Side-chain replacements in a minibinder against an Spx/MgsR family protein

The target was the Spx/MgsR family RNA polymerase-binding regulatory protein of Larsenimonas rhizosphaerae.

Target sequence: MFTFLGLSTCDTCRKARRWLDNAGIDYQVIDVRKDTVSAERRRSLLEQVGPATLINRRSTTWRNLSESERQSLENDQGLDAADHLLESSPSLMKRPILMASDKVVMVGFDATRYQQLINDSGDAPTA

Starting binder sequence: NEEQEYYQMIMDELDDVMIDIYDQKDEIDEAIKKVKKGTKKDLKAAVKIYKKLKKKLKKLKKLAKKNKKLKKQLKDAIKLADDFIKEVKKAIQ

Predicted starting complex, target first:
């Protein structure tokens, strides 16, 4: 069972879901704005991926942060700061995120990497 | 309040578009790095994607009404999309 964290309005998320649907992969969807991402899940994501990878510095919200706020996220020891920031600004979280059970298996979307993930996991598409 | 929620929704969509712009840039940079015969088709498709994202940004800019800071951020995002379109068109040549 895969869990997909994303946004319905995100083009990259739609591309990823279309790929998963075409591959016959079952997954549960969590909309990071409409559904509640628990504090436990957010912390687990930060621990598995790290603040530098999980926080999307390409957003306008990131660019609006103060210099001290951005510097607090320089390394993985900034987990508390990243947790607080993602709680107040969920749009900073990279999307989509694909999880197998509670383990992050992909951040972002890349069809080649998604295919490699499915090949390595032994969850071959139904033919 | 309702006004703050309205502009926050526009900001959330701006953040989504900015992320999509850079994700597409990553795909293009990888395609150029490989220097493959199919790259021109991928680059032309990328221009179409950037034009769609730019249309979304122009619509959001109209919806931002009199919010000058948000309109400036949307204007800057439109310029970024235009700059990437120019870069992709150079790579096609």

All structures and binding outcomes described here were predicted computationally, not measured.

(1) The D12L variant was predicted to bind less tightly than the starting design. Binder D12, in helix 1, had packed against target R33 and formed a salt bridge with it. Leucine could not be placed reliably, perhaps because it offered no charge to pair with the arginine. The starting design remained the current lead.

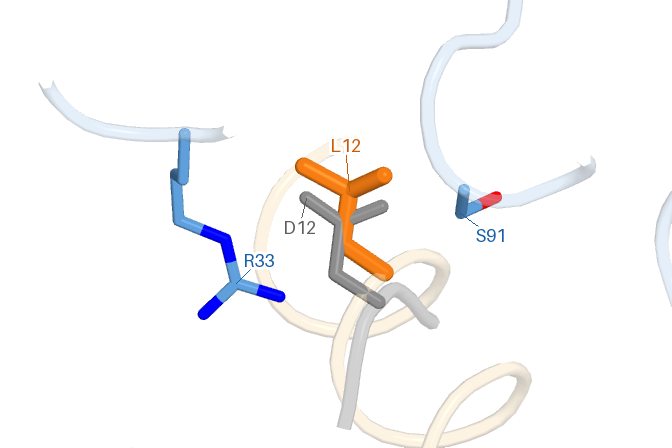
D12L beside target R33 and S91, with the old side chain gray, the new one orange and target residues blue. The close-ups each come from a single predicted structure, whose polar contacts are dashed; the text counts only contacts that most of the models share.

(2) With D12E/D23R, predicted binding worsened. Binder D23, also in helix 1, had made a hydrogen bond to target T12 and a salt bridge with target R58. The variant had no dependable pose. Arginine at 23 may have repelled R58, and the longer acid at 12 may have fitted target R33 poorly, but their effects could not be separated. Neither was kept.

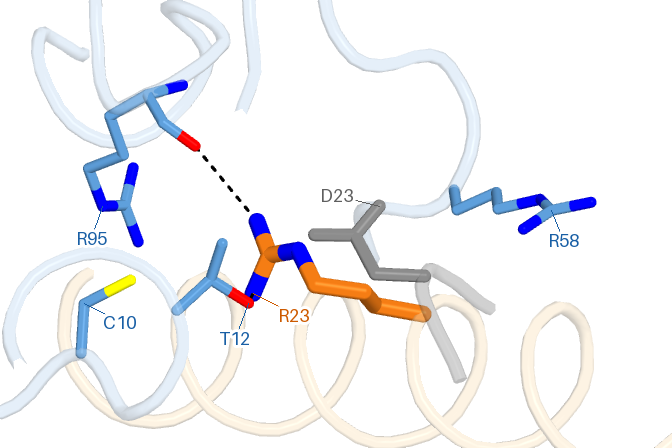
D23R with target C10, T12, R58 and R95.

(3) M18N, in binder helix 1, weakened predicted binding and was discarded. The methionine had only grazed target R58, S59 and T60, yet the variant's placement was uncertain. Asparagine, being polar and a poor helix former, may have unsettled this part of the binder.

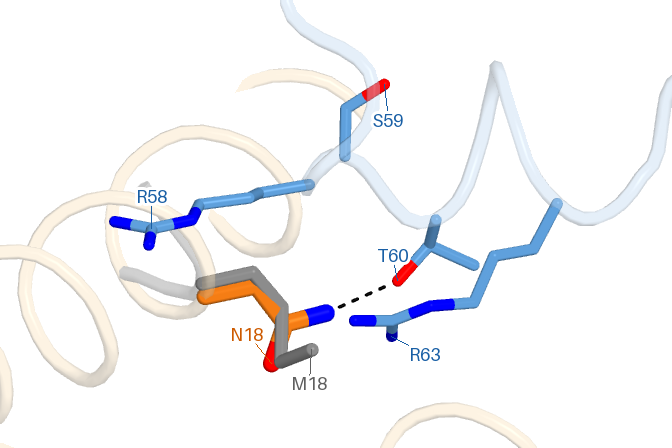
M18N with target R58, S59, T60 and R63.

(4) The modelled complex bearing D23S was likely looser than that of the current lead. No reliable pose emerged. Serine could in principle still hydrogen-bond to target T12, but could not form the salt bridge with target R58, suggesting that the negative charge mattered. D23 was retained.

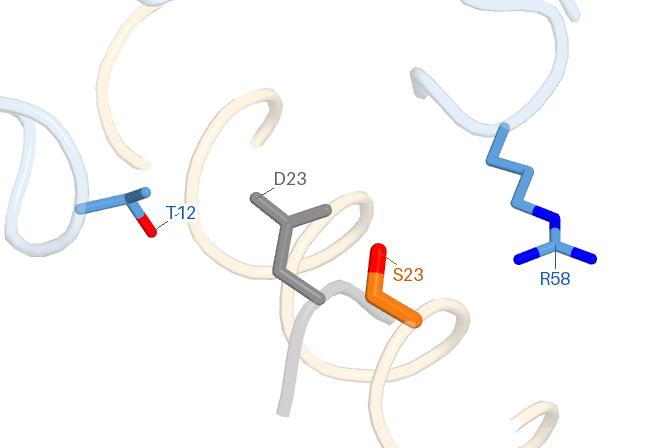
D23S with target T12 and R58.

(5) The D15L/L53E variant was expected to bind far less tightly than the current lead. Binder D15 had packed against target S59 and hydrogen-bonded to the backbone of target T60 and T61 and to the T61 side chain. Binder L53, in helix 2, had only brushed target D11. The variant could not be docked with confidence. Leucine could not supply the hydrogen bonds, while glutamate may have repelled target D11 or disturbed the binder's fold. Either could have been responsible, and both were dropped.

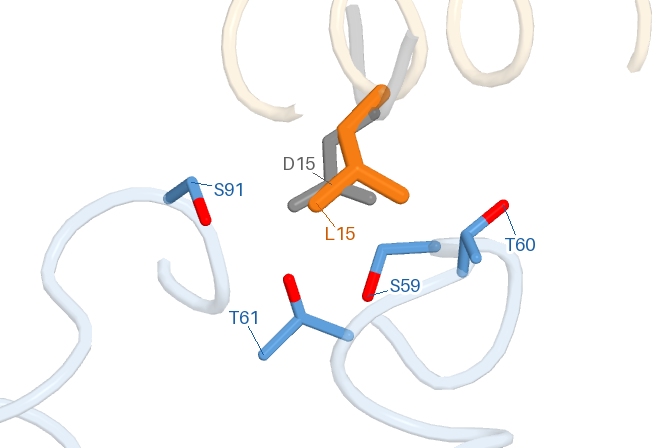
D15L, laid onto the earlier design's pose, with target S59, T60, T61 and S91.

(6) With Q73N, predicted binding improved. Binder Q73, in helix 3, had packed against target T60 and hydrogen-bonded to target N64. The shorter amide kept the packing but not the hydrogen bond, and binder I19 lost its packing against target R95. These contacts did not explain the gain. The variant became the current lead.

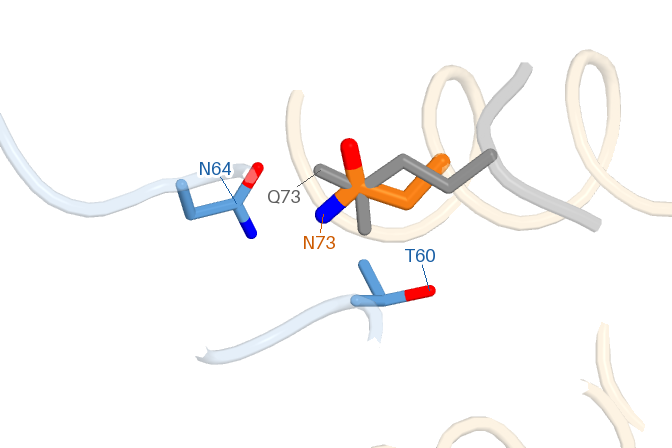
Q73N with target T60 and N64.

(7) D26F, in binder helix 1, weakened predicted binding. The aspartate had formed a salt bridge with target R58, alongside binder D23. The variant's pose was unresolved. Although aromatic rings can stack on arginine, phenylalanine apparently did not make up for the missing charge, and it was not adopted.

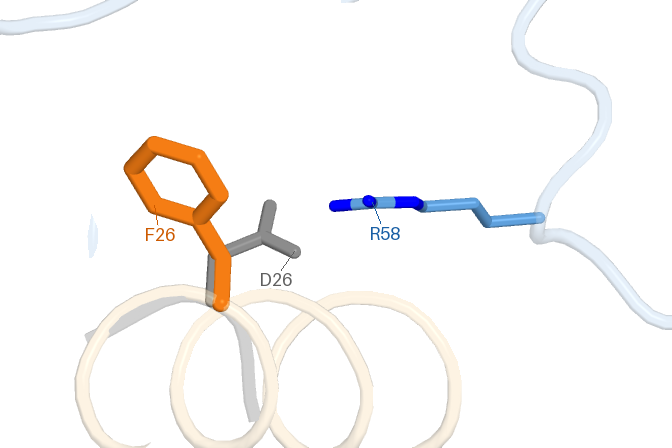
D26F, laid onto the earlier design's pose, with target R58.

(8) The modelled complex bearing D26P was likely looser than that of the current lead, and again the binder had no clear placement. Proline may have distorted the helix, but the simplest explanation covering both replacements at 26 was loss of the salt bridge with target R58. D26 stayed.

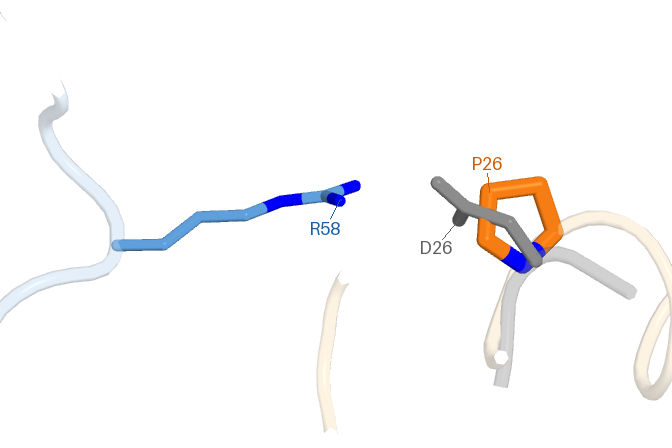
D26P, laid onto the earlier design's pose, with target R58.

(9) The I19N/N73I variant was predicted to bind less tightly than the current lead. Binder I19 had packed against target N56 and R58, and binder N73 against target T60. No trustworthy pose was obtained. Removing nonpolar surface from 19 was a plausible cause, although isoleucine at 73 may also have contributed. Both were discarded.

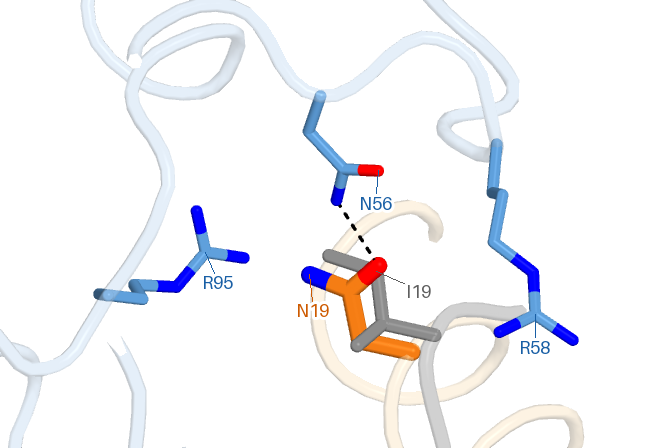
I19N with target N56, R58 and R95.

(10) With D20N, predicted binding improved greatly. Binder D20, in helix 1, had pressed against target D11, bringing two negative charges together. Asparagine kept nearly the same shape without the charge and only lightly touched target D11 and T12, so relief of repulsion was the probable explanation. Elsewhere, binder Q8 gained packing against target R33, and binder D12 against target L7 and T9, while binder D16 lost its salt bridge with target R95. D20N joined Q73N in the current lead.

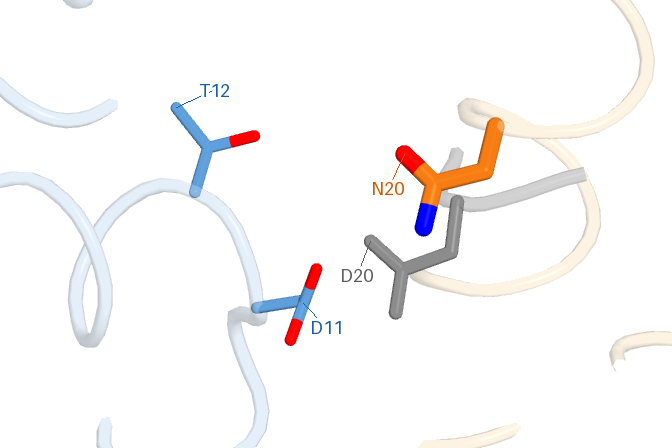
D20N with target D11 and T12.

(11) M11F, in binder helix 1, weakened predicted binding. Methionine had packed against target T60, and phenylalanine reached both T60 and T61. However, binder Y22 lost its hydrogen bond to target R63. The rigid ring may have shifted the helix at a cost greater than the added packing. M11 was retained.

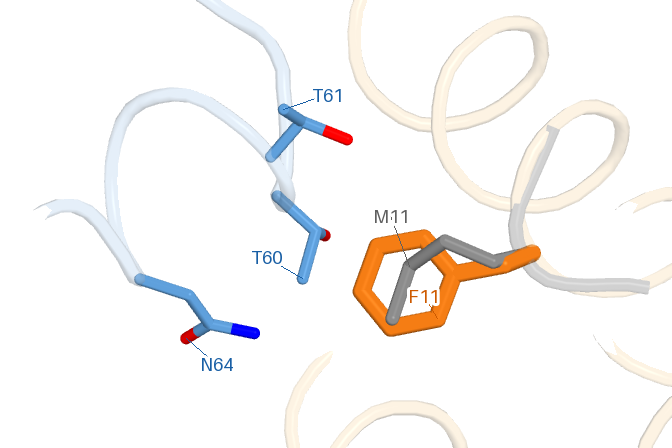
M11F with target T60, T61 and N64.

(12) The modelled complex bearing M18F was likely far looser than that of the current lead. Binder M18 had lain in slight contact with target R58, S59, T60 and R63, and the variant found no convincing pose. Together with M18N, this suggested a site that favored nonpolar character but had little room for a ring. The replacement was dropped.

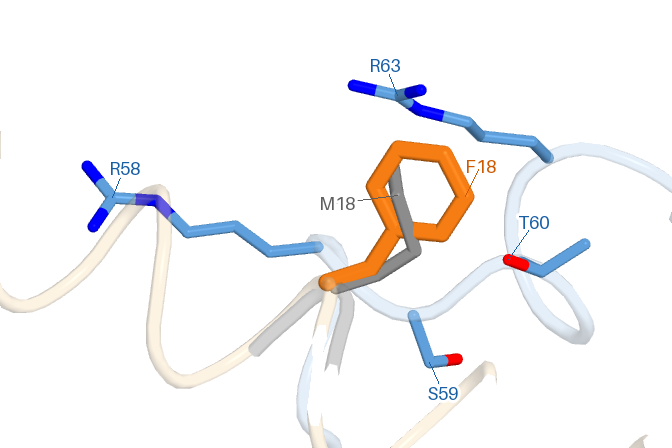
M18F with target R58, S59, T60 and R63.

(13) The E13Y variant was expected to bind far less tightly than the current lead. Glutamate and tyrosine at this helix 1 position both packed against target T9. Binder D16 gained a hydrogen bond to target T9 and a salt bridge with target R95, but lost a hydrogen bond to the backbone of target D11. This exchange did not readily account for so large a decline. E13 was kept.

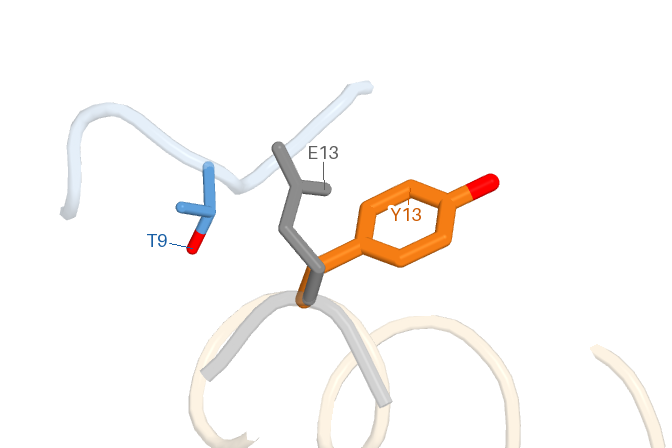
E13Y with target T9.

(14) With E5Q/M18V, predicted binding improved. Neither side chain at binder position 5 made a lasting target contact, and V18, like the methionine, only skimmed target R58, S59 and T60. The pose shifted, however. Binder Q8 exchanged packing against target R33 for a hydrogen bond to the backbone of target S88. Binder D12 moved its packing from target L7 and T9 to S89, and binder M11 gained packing against target T61. A compact nonpolar residue at 18 may have let helix 1 settle differently, consistent with M18N and M18F, but neither replacement was tested alone. Both entered the current lead.

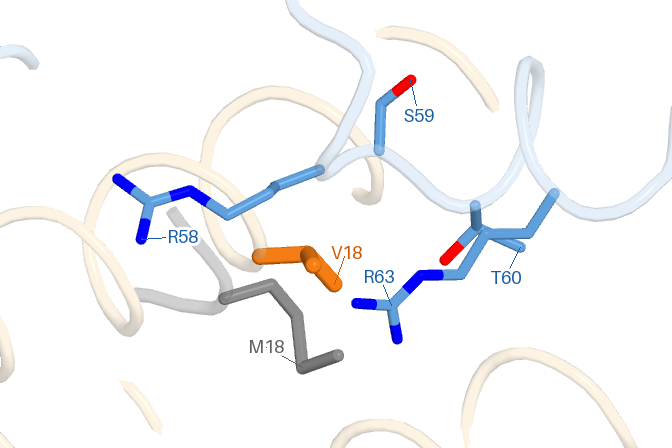
M18V with target R58, S59, T60 and R63.

(15) D16E/I19L, in binder helix 1, weakened predicted binding. E16 kept the salt bridge with target R95, but exchanged hydrogen bonds to target T9 and R95 for packing against T9 and C10 and a hydrogen bond to the C10 backbone. L19 kept the isoleucine's packing against target N56, S59 and R95 and added R58. Meanwhile, binder D12 lost its salt bridge with target R33 and its packing against target S89 and P90. The local gains may thus have come at the expense of a neighboring anchor. Neither replacement could be singled out, and neither was kept.

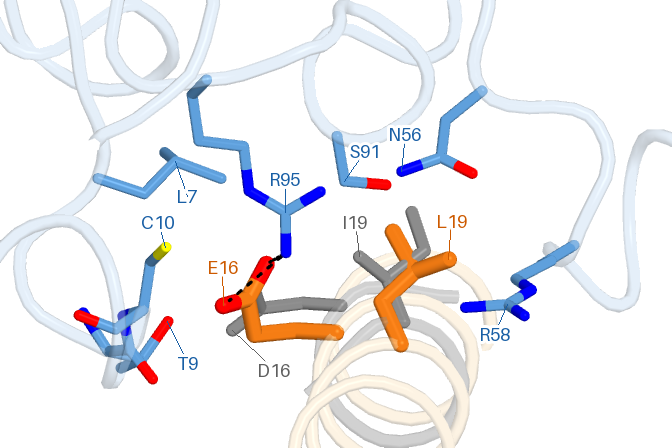
D16E/I19L with target L7, T9, C10, N56, R58, S91 and R95.

(16) The modelled complex bearing K56G was likely looser than that of the current lead. Binder K56, in helix 2, had just reached target T9, whereas glycine made no persistent contact. Binder D16 gained packing against target T9 and a salt bridge with target R33, and binder N20 hydrogen-bonded to the backbone of target D11. However, the contacts of binder Q8, M11 and D12 with target S88, T61 and S89, respectively, were lost. Glycine may have loosened helix 2 and its support of helix 1. K56 was retained.

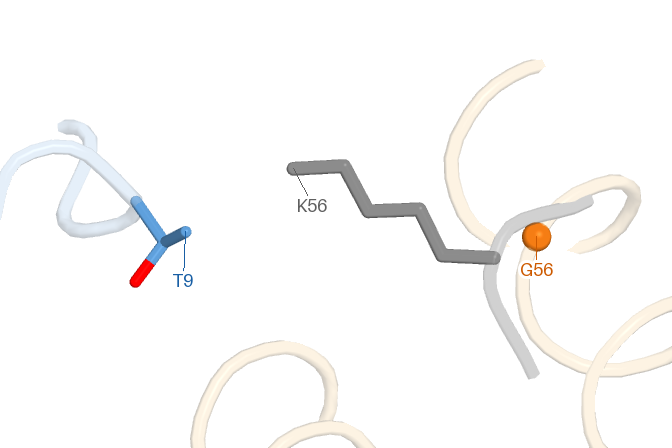
K56G with target T9.

The best design overall was variant 14, carrying E5Q/M18V/D20N/Q73N. It had a confidently modelled interface and was predicted to bind far more tightly than the starting design.

Final binder sequence: NEEQQYYQMIMDELDDVVINIYDQKDEIDEAIKKVKKGTKKDLKAAVKIYKKLKKKLKKLKKLAKKNKKLKKNLKDAIKLADDFIKEVKKAIQ

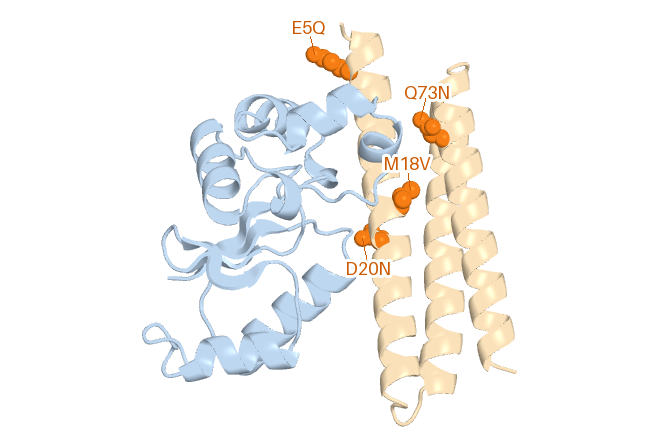
The final complex, with the target pale blue, the binder pale orange and side chains that differ from the start as orange spheres.

Against this target, the predictions favored a helix presenting acidic side chains to three arginines: binder D12 to target R33, D16 to R95, and D23 and D26 to R58. Binder D15 hydrogen-bonded to target T60 and T61, while binder Q8 and D12 engaged target S88 to S91. Opposite target D11, a neutral amide was strongly preferred to an acid at binder position 20, and in the final model N20 hydrogen-bonded to target R95 and the T9 backbone.

Moderately sized nonpolar side chains accompanied these polar contacts, with binder M11 and L14 on target T60, binder I19 against target N56, S59 and R95, and a compact valine at 18. At binder position 73, asparagine was favored over glutamine, and in the final model it contacted both target T60 and N64. The predictions disfavored removing the acids at 12, 23 or 26, placing aromatic rings at 11, 13 or 18, and introducing asparagine at 18 or glycine at 56.